# Designing a minibinder against a PAS domain protein

The target is a PAS domain-containing protein from Alphaproteobacteria.

Target sequence: MPATFHHGGSSPMISGTANRSDDPMPPPAESAPALLQPLLPWWRALPRAEGTLPLWTGELVFDLKPWLGHLLMARFPRDGSGAHYTLYGSGLVEFTGRDLTGRGLRDASKSPGFKLTADSYVTARQTGRAHWSRVRVDLPGGDNVRYDRLLLPFACADGDARVLGAIRFDRHLPRHWDADDMRLSIEQEALLG

Starting binder: MEIKSESDFEKLLAELRARPEYDVDFDDDEGLKKYIYFTERETGKDYLVIFNKKTKKWRLKTE

Structure prediction before any mutation:
């Protein structure tokens, strides 16, 4: 069976100080997993005016190659209409059984946990801070998986806000599941600087 | 293929997705520009198509 990767077509990716111990981050051994760890300093290093967010451009994809397939993008239109996914990576499509590109963040699944995890995109957008979480996913038959998620807010030249998400699962699942059959819960989360 | 409009861009995207020799890993619409990032399977070489909606110009970038 061929892997499927597609988009709805709109839309349509360390040098912190040693004194960042007061950040509401998990303990160092449980900080962003090694695979996601490079993204936070990358985002912090992107050009920006002081006190503002970096600009999202599609050219940033060259920085994001290692994470392709496990990236998400939420678009927050400047007119205040509903936020929706503009990127839903193929690894996430395989996991959830759905391409959620184009779907509203809170309306993508009947599962209550999807609404809860979607609220973190709003938090990252509203605070302008990176957001980290560890999420437990309970699956049919008593199985489970965990993932870490890093949310990185951006401005965009068109005036919309964007939040880039990156996900790392704690293990590979051998088969598809359906998003409506999953129960998600946030085990840990933190706003980062 | 020449890209002079959003319609031309969408045709290119559809052609790239239909051809087994390419993987379209990412496409994006940031309002003023549109992007396709794709990889040629045989060589592993990647490409970024950038189309500017205002100027109607496009370019191909590699890394």
């Amino acid at each position: 069976m061929p892997a499927t990767f597609h988009h709805g077509g709109s839309s349509p990716m360390i040098s912190g100080t040693a004194n960042r111990s007061d950040d509401p981050m998990p303990p160092p051994a449980e900080s962003a997993p090694a695979l996601l760890q490079p993204l936070l300093p990358w985002w912090r290093a992107l050009p920006r005016a002081e006190g503002t967010l970096p600009l999202w451009t599609g050219e940033l994809v060259f920085d994001l190659k290692p994470w392709l397939g496990h990236l998400l993008m939420a678009r927050f239109p400047r007119d205040g209409s509903g936020a929706h996914y503009t990127l839903y990576g193929s690894g996430l499509v395989e996991f959830t059984g759905r391409d959620l590109t184009g779907r509203g963040l809170r309306d993508a699944s009947k599962s209550p946990g999807f609404k809860l995890t979607a609220d973190s995109y709003v938090t990252a957008r509203q605070t302008g801070r990176a957001h980290w979480s560890r999420v437990r996913v309970d699956l049919p038959g008593g199985d489970n998986v965990r993932y870490d998620r890093l949310l990185l807010p951006f401005a965009c030249a068109d005036g919309d806000a964007r939040v880039l998400g990156a996900i790392r699962f704690d293990r590979h699942l051998p088969r598809h599941w359906d998003a409506d059959d999953m129960r998600l819960s946030i085990e840990q989360e933190a706003l980062l600087g | 293929m020449e890209i002079k409009s959003e319609s031309d861009f969408e045709k290119l995207l559809a052609e790239l997705r239909a051809r087994p020799e390419y993987d379209v890993d990412f496409d994006d619409d940031e309002g003023l520009k549109k992007y396709i990032y794709f990889t040629e399977r045989e060589t592993g070489k990647d490409y970024l198509v950038i189309f500017n909606k205002k100027t109607k110009k496009w370019r191909l970038k590699t890394e």

All structures and changes in binding described here were predicted by computer, and none was measured in the lab.

## Step 1: Y35S

Y35, on the binder's second strand, lay against G58 in a target helix. Serine was predicted to destabilize the complex severely, leaving no reliable binding pose. Glycine has no side chain, so a broad ring can rest close to the helix backbone, which serine is probably too short to reach.

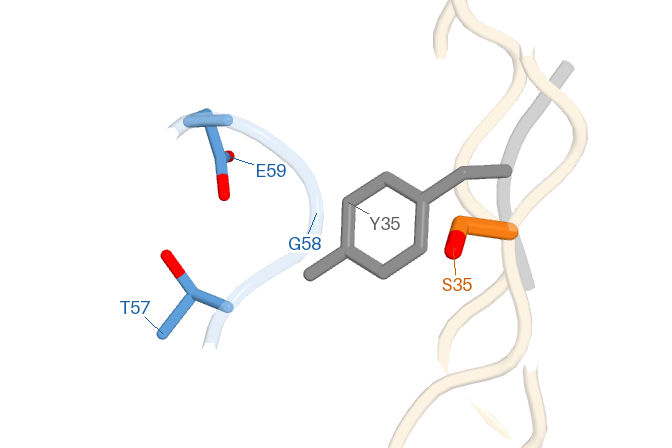
Y35S beside target T57, G58 and E59, with the old side chain gray, the new one orange and target residues blue. The close-ups each come from a single predicted structure, whose polar contacts are dashed; the discussion ignores those that don't recur across predictions.

## Step 2: F26Y/D28E/D46N

On the binder's first strand, F26 touched target W56, V61 and L87, while D28 hydrogen-bonded to W56 and formed a salt bridge with R162. On the third strand, D46 paired with target K65. By the model, this variant was far less likely to bind. It could not be placed with confidence, and no single replacement could be blamed.

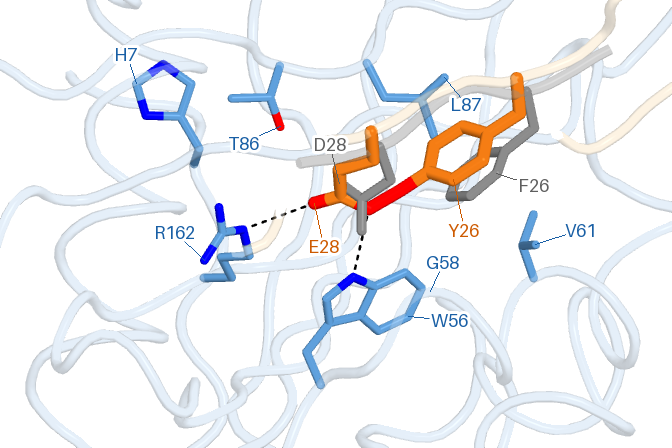
F26Y and D28E near target W56, V61, L87 and R162.

## Step 3: F26M/D27E/Y35Q

These replacements removed the binder's rings facing target W56, V61 and L87 (F26) and G58 (Y35), and lengthened D27, which had no stable contact. The combination was predicted to be strongly deleterious, and no convincing pose emerged. Flexible chains may substitute poorly for flat rings, though the effects could not be separated.

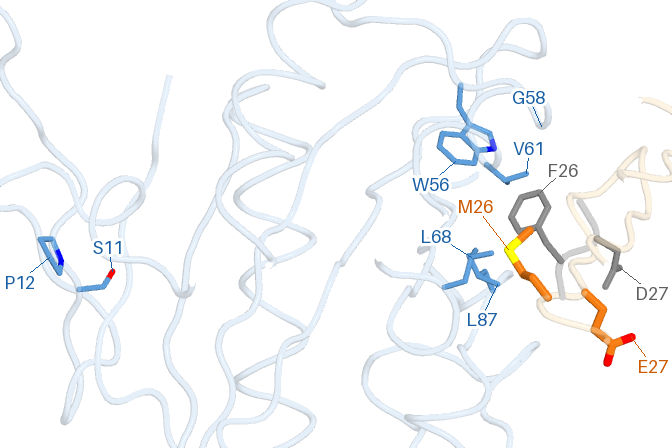
F26M and D27E with target residues including W56, V61 and L87.

## Step 4: D28E

Tried alone, this replacement added one methylene to the binder aspartate that engaged target W56 and R162. It was predicted to destabilize the complex. Glutamate kept both interactions, and binder D25 picked up target L68, but binder E30 lost target T57 and binder K61 lost target F62. The longer chain may have nudged the binder out of its fit.

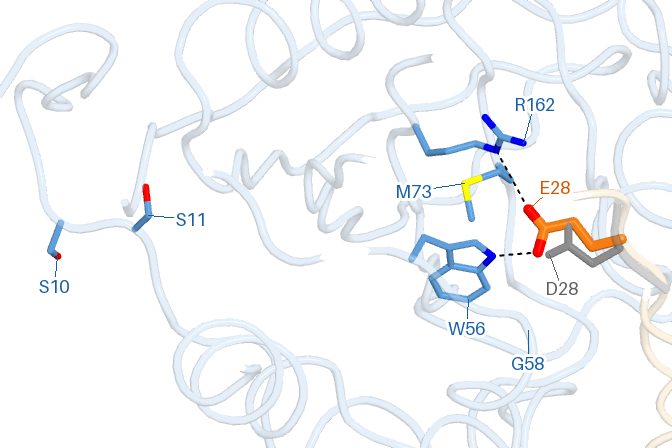
D28E with target residues including W56 and R162.

## Step 5: D46N

Binder D46, the salt-bridge partner of target K65, became an uncharged amide of similar size. The model rated this variant less likely to bind. Asparagine still hydrogen-bonded to K65, but without the charge attraction, which probably accounts for the decline.

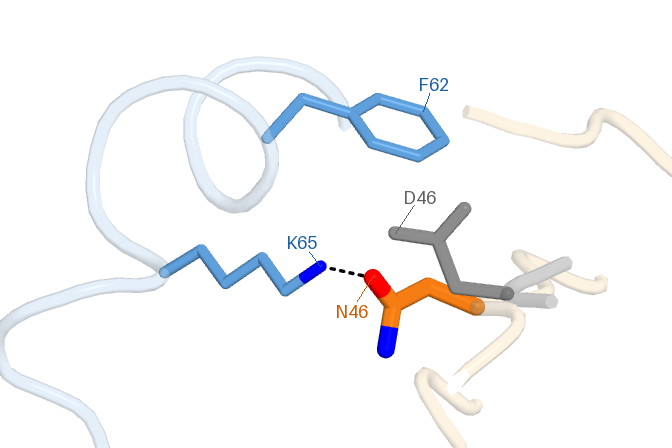
D46N beside target F62 and K65.

## Step 6: R41Y

R41 sat in a binder loop with no lasting target contact. Tyrosine here was predicted to be deleterious. It made no lasting contact either, although binder D25 moved from target F5 to L68. The contacts offer no clear explanation.

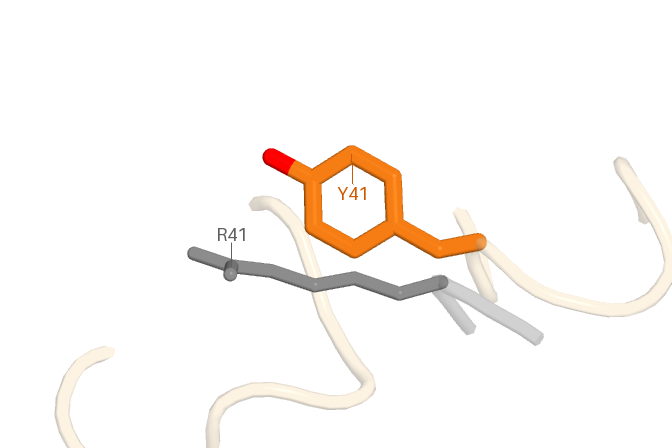
R41Y, with no target residue close enough to draw.

## Step 7: F26G

Glycine removed the entire binder side chain that nestled against target W56, V61 and L87. The complex was predicted to be greatly destabilized, with no dependable pose. Stripping the ring probably left this hydrophobic patch uncovered, and glycine may also have loosened the strand.

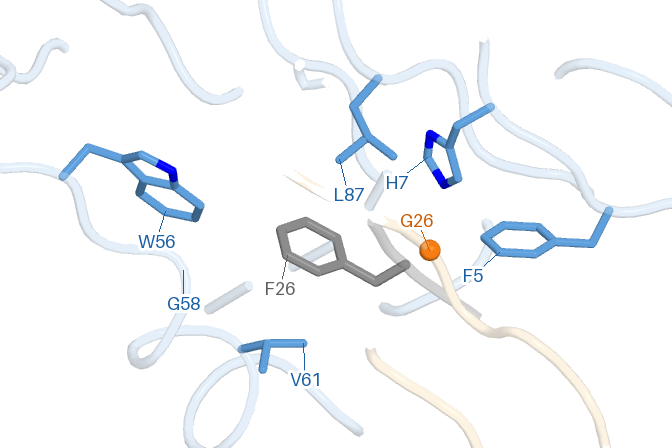
F26G laid onto the parent's pose, near target W56, V61 and L87.

## Step 8: E10R

This replacement reversed a charge on the binder's first helix, where E10 had no regular target partner. The predicted effect was neutral, so the parent was kept. Arginine found no partner either. Binder D25 let go of target F5, suggesting that this contact mattered little.

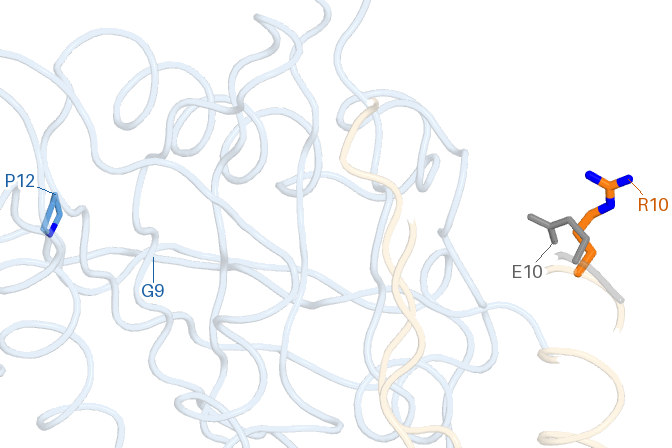
E10R near target G9 and P12.

## Step 9: F26W

Binder F26, resting on target W56, V61 and L87, was enlarged to tryptophan. By the model, binding was about as likely as before, and the parent stayed. The bigger ring kept those neighbors and also reached target L64, L68, L71 and M73. Binder Y35 gained a hydrogen bond to the target G58 backbone, while binder D25 and E30 lost their contacts. The patch apparently has room for a larger aromatic, but touching more residues brought no net gain.

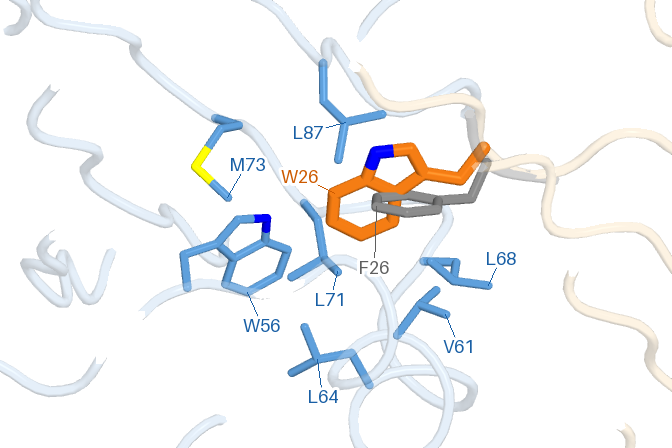
F26W among target W56, V61, L64, L68, L71, M73 and L87.

## Step 10: D25E/D28F/E63R

Binder D25 touched target F5, and D28 engaged W56 and R162. On the fourth strand, binder E63 lay against target F62 and paired with K65. Together, the replacements were predicted to destabilize the complex.

The pose shifted: binder E25 met target L68, F28 settled on G58 and V61, and R63 leaned on F62 and hydrogen-bonded to its backbone. The salt bridges from both replaced acids disappeared, binder F26 left target W56, and binder D29 lost its backbone hydrogen bond to R162. The new phenylalanine may have crowded its neighbors, but its role was not isolated.

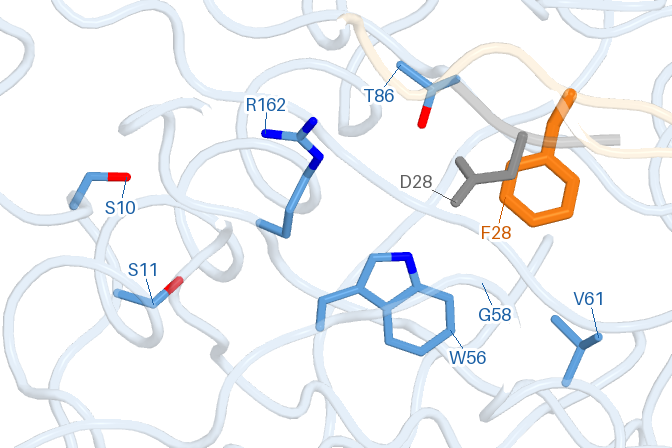
D28F near target W56, G58, V61 and R162.

## Step 11: D25Q/F26Y/E30L

Binder D25 touched target F5, F26 covered W56, V61 and L87, and E30, in a loop, touched T57. This set was predicted to be beneficial and became the new parent.

Binder Q25 now rested on target L68. Y26 kept the old ring's neighbors, added G58 and hydrogen-bonded to W56, while L30 fitted against W56, T57, C156 and R162. Binder Y35 also gained a hydrogen bond to target E59. These gains came despite lost polar links from binder D28, D29 and K61 to target W56, R162 and E59, respectively.

Better burial around W56 is a plausible reason, since leucine suits an indole ring and the hydrocarbon stem of arginine. Still, no replacement can take sole credit, and F26Y had also been part of the unfavorable step 2.

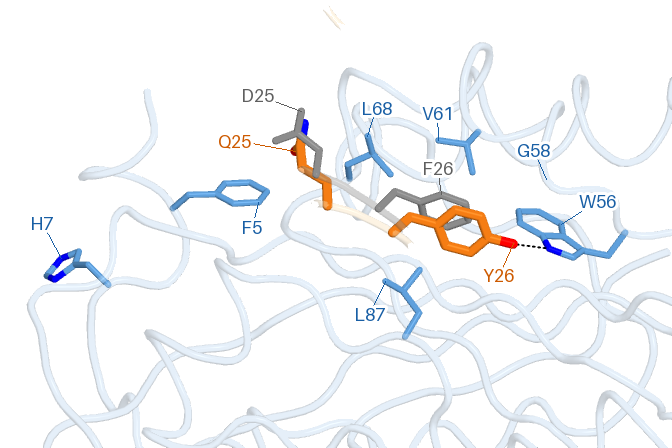
F26Y and D25Q with target residues including W56, G58, V61 and L68.

## Step 12: Y35E/Y37W/L48A

All three binder residues faced the target helix. Y35 contacted G58 and E59, its strand neighbor Y37 touched V61, F62, K65 and L68, and L48 on the third strand met E59 and F62. The variant was far less likely to bind, by the model, and its placement was uncertain. Glutamate could repel target E59, tryptophan could crowd the helix, and alanine could leave a gap.

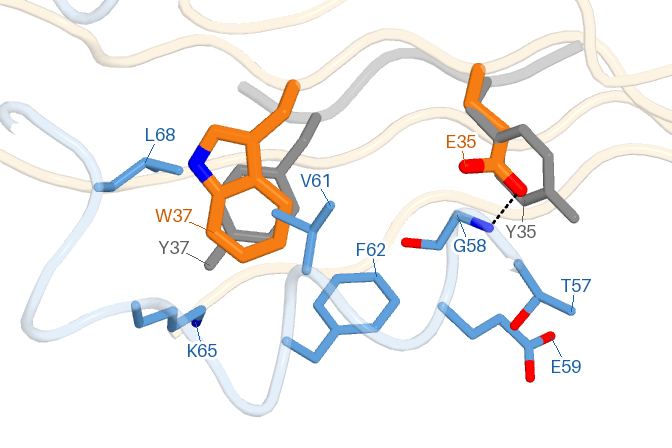
Y37W and Y35E near target G58, E59, V61, F62, K65 and L68.

## Step 13: Y35H/D46K/K61R

Binder Y35 hydrogen-bonded to target E59 and the G58 backbone, D46 only grazed target K65, and K61 lay on target F62. The prediction was strongly deleterious, with no trustworthy pose. Histidine may fall short of tyrosine's reach, and the new lysine may repel K65. Every variant lacking Y35 had fared badly, although only serine was tested alone.

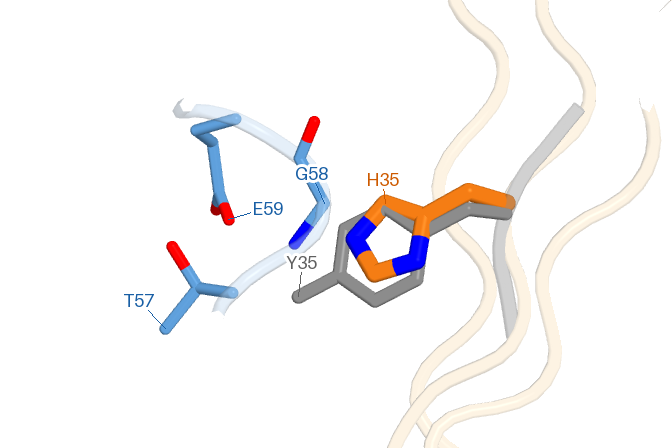
Y35H laid onto the parent's pose, beside target T57, G58 and E59.

## Step 14: I50Y/K61W/T62W

Binder I50, on the third strand, touched target E59. On the fourth, binder K61 rested on target F62 and T62 just brushed it. Three large aromatics here were predicted to destabilize the complex sharply, and no well-defined pose remained. Their combined bulk may have kept the sheet from seating against the helix.

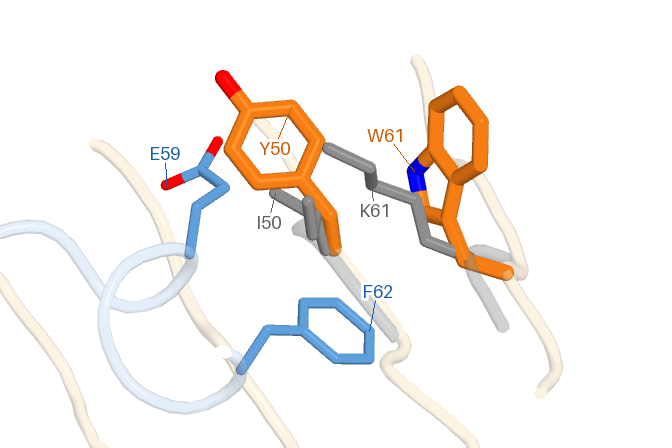
K61W and I50Y laid onto the parent's pose, near target E59 and F62.

## Step 15: E63R

In this parent, the binder's last residue, E63, touched only target F62. Arginine was predicted to stabilize the complex and was kept. It preserved that contact and added a salt bridge to target D63, probably benefiting from a charge that complements the aspartate. The same replacement had not formed this bridge in step 10, with different companions and a shifted pose.

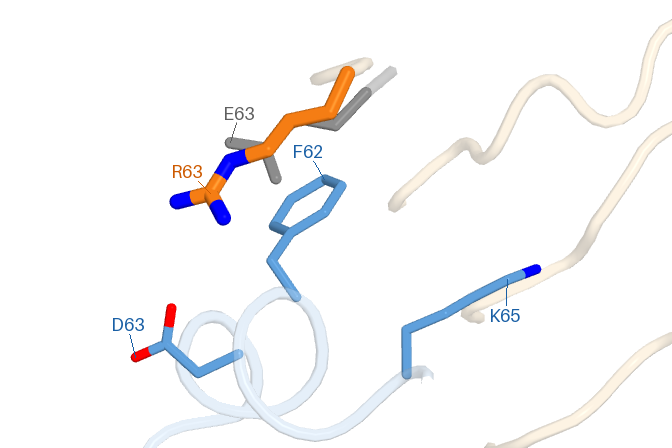
E63R beside target F62, D63 and K65.

## What this target wants

The best design carried D25Q/F26Y/E30L/E63R. It had a confidently modelled interface and was predicted to be far more likely to bind than the starting binder.

Final binder: MEIKSESDFEKLLAELRARPEYDVQYDDDLGLKKYIYFTERETGKDYLVIFNKKTKKWRLKTR

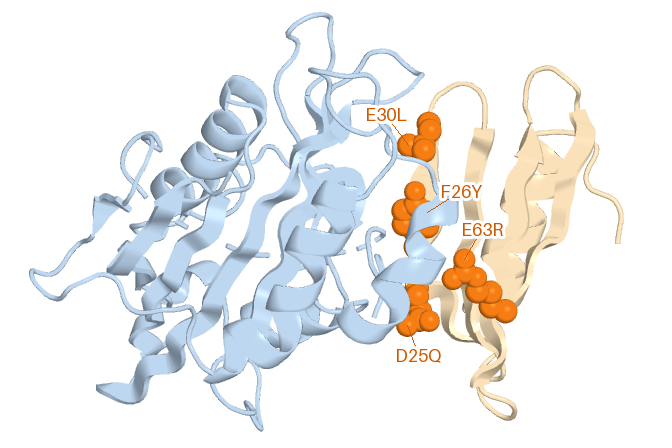
The final complex, with the target pale blue, the binder pale orange and the changed side chains as orange spheres.

The predictions favor a binder sheet laid against the target helix from G58 to K65. Binder position 26 wants an aromatic ring over target W56 and V61, and position 35 a tyrosine over G58 and E59. Binder Y37, L48, I50 and K61 complete the helix contact, though they were only varied in groups. Leucine at 30, by target W56, and glutamine at 25, by L68, were favored as a set with Y26.

Toward the helix's far end, the model prefers complementary charges: aspartate at binder position 46 for target K65, and arginine at 63 for target D63. It disfavors shrinking the rings at 26 or 35, lengthening D28, neutralizing D46, and piling bulky aromatics against target E59 and F62.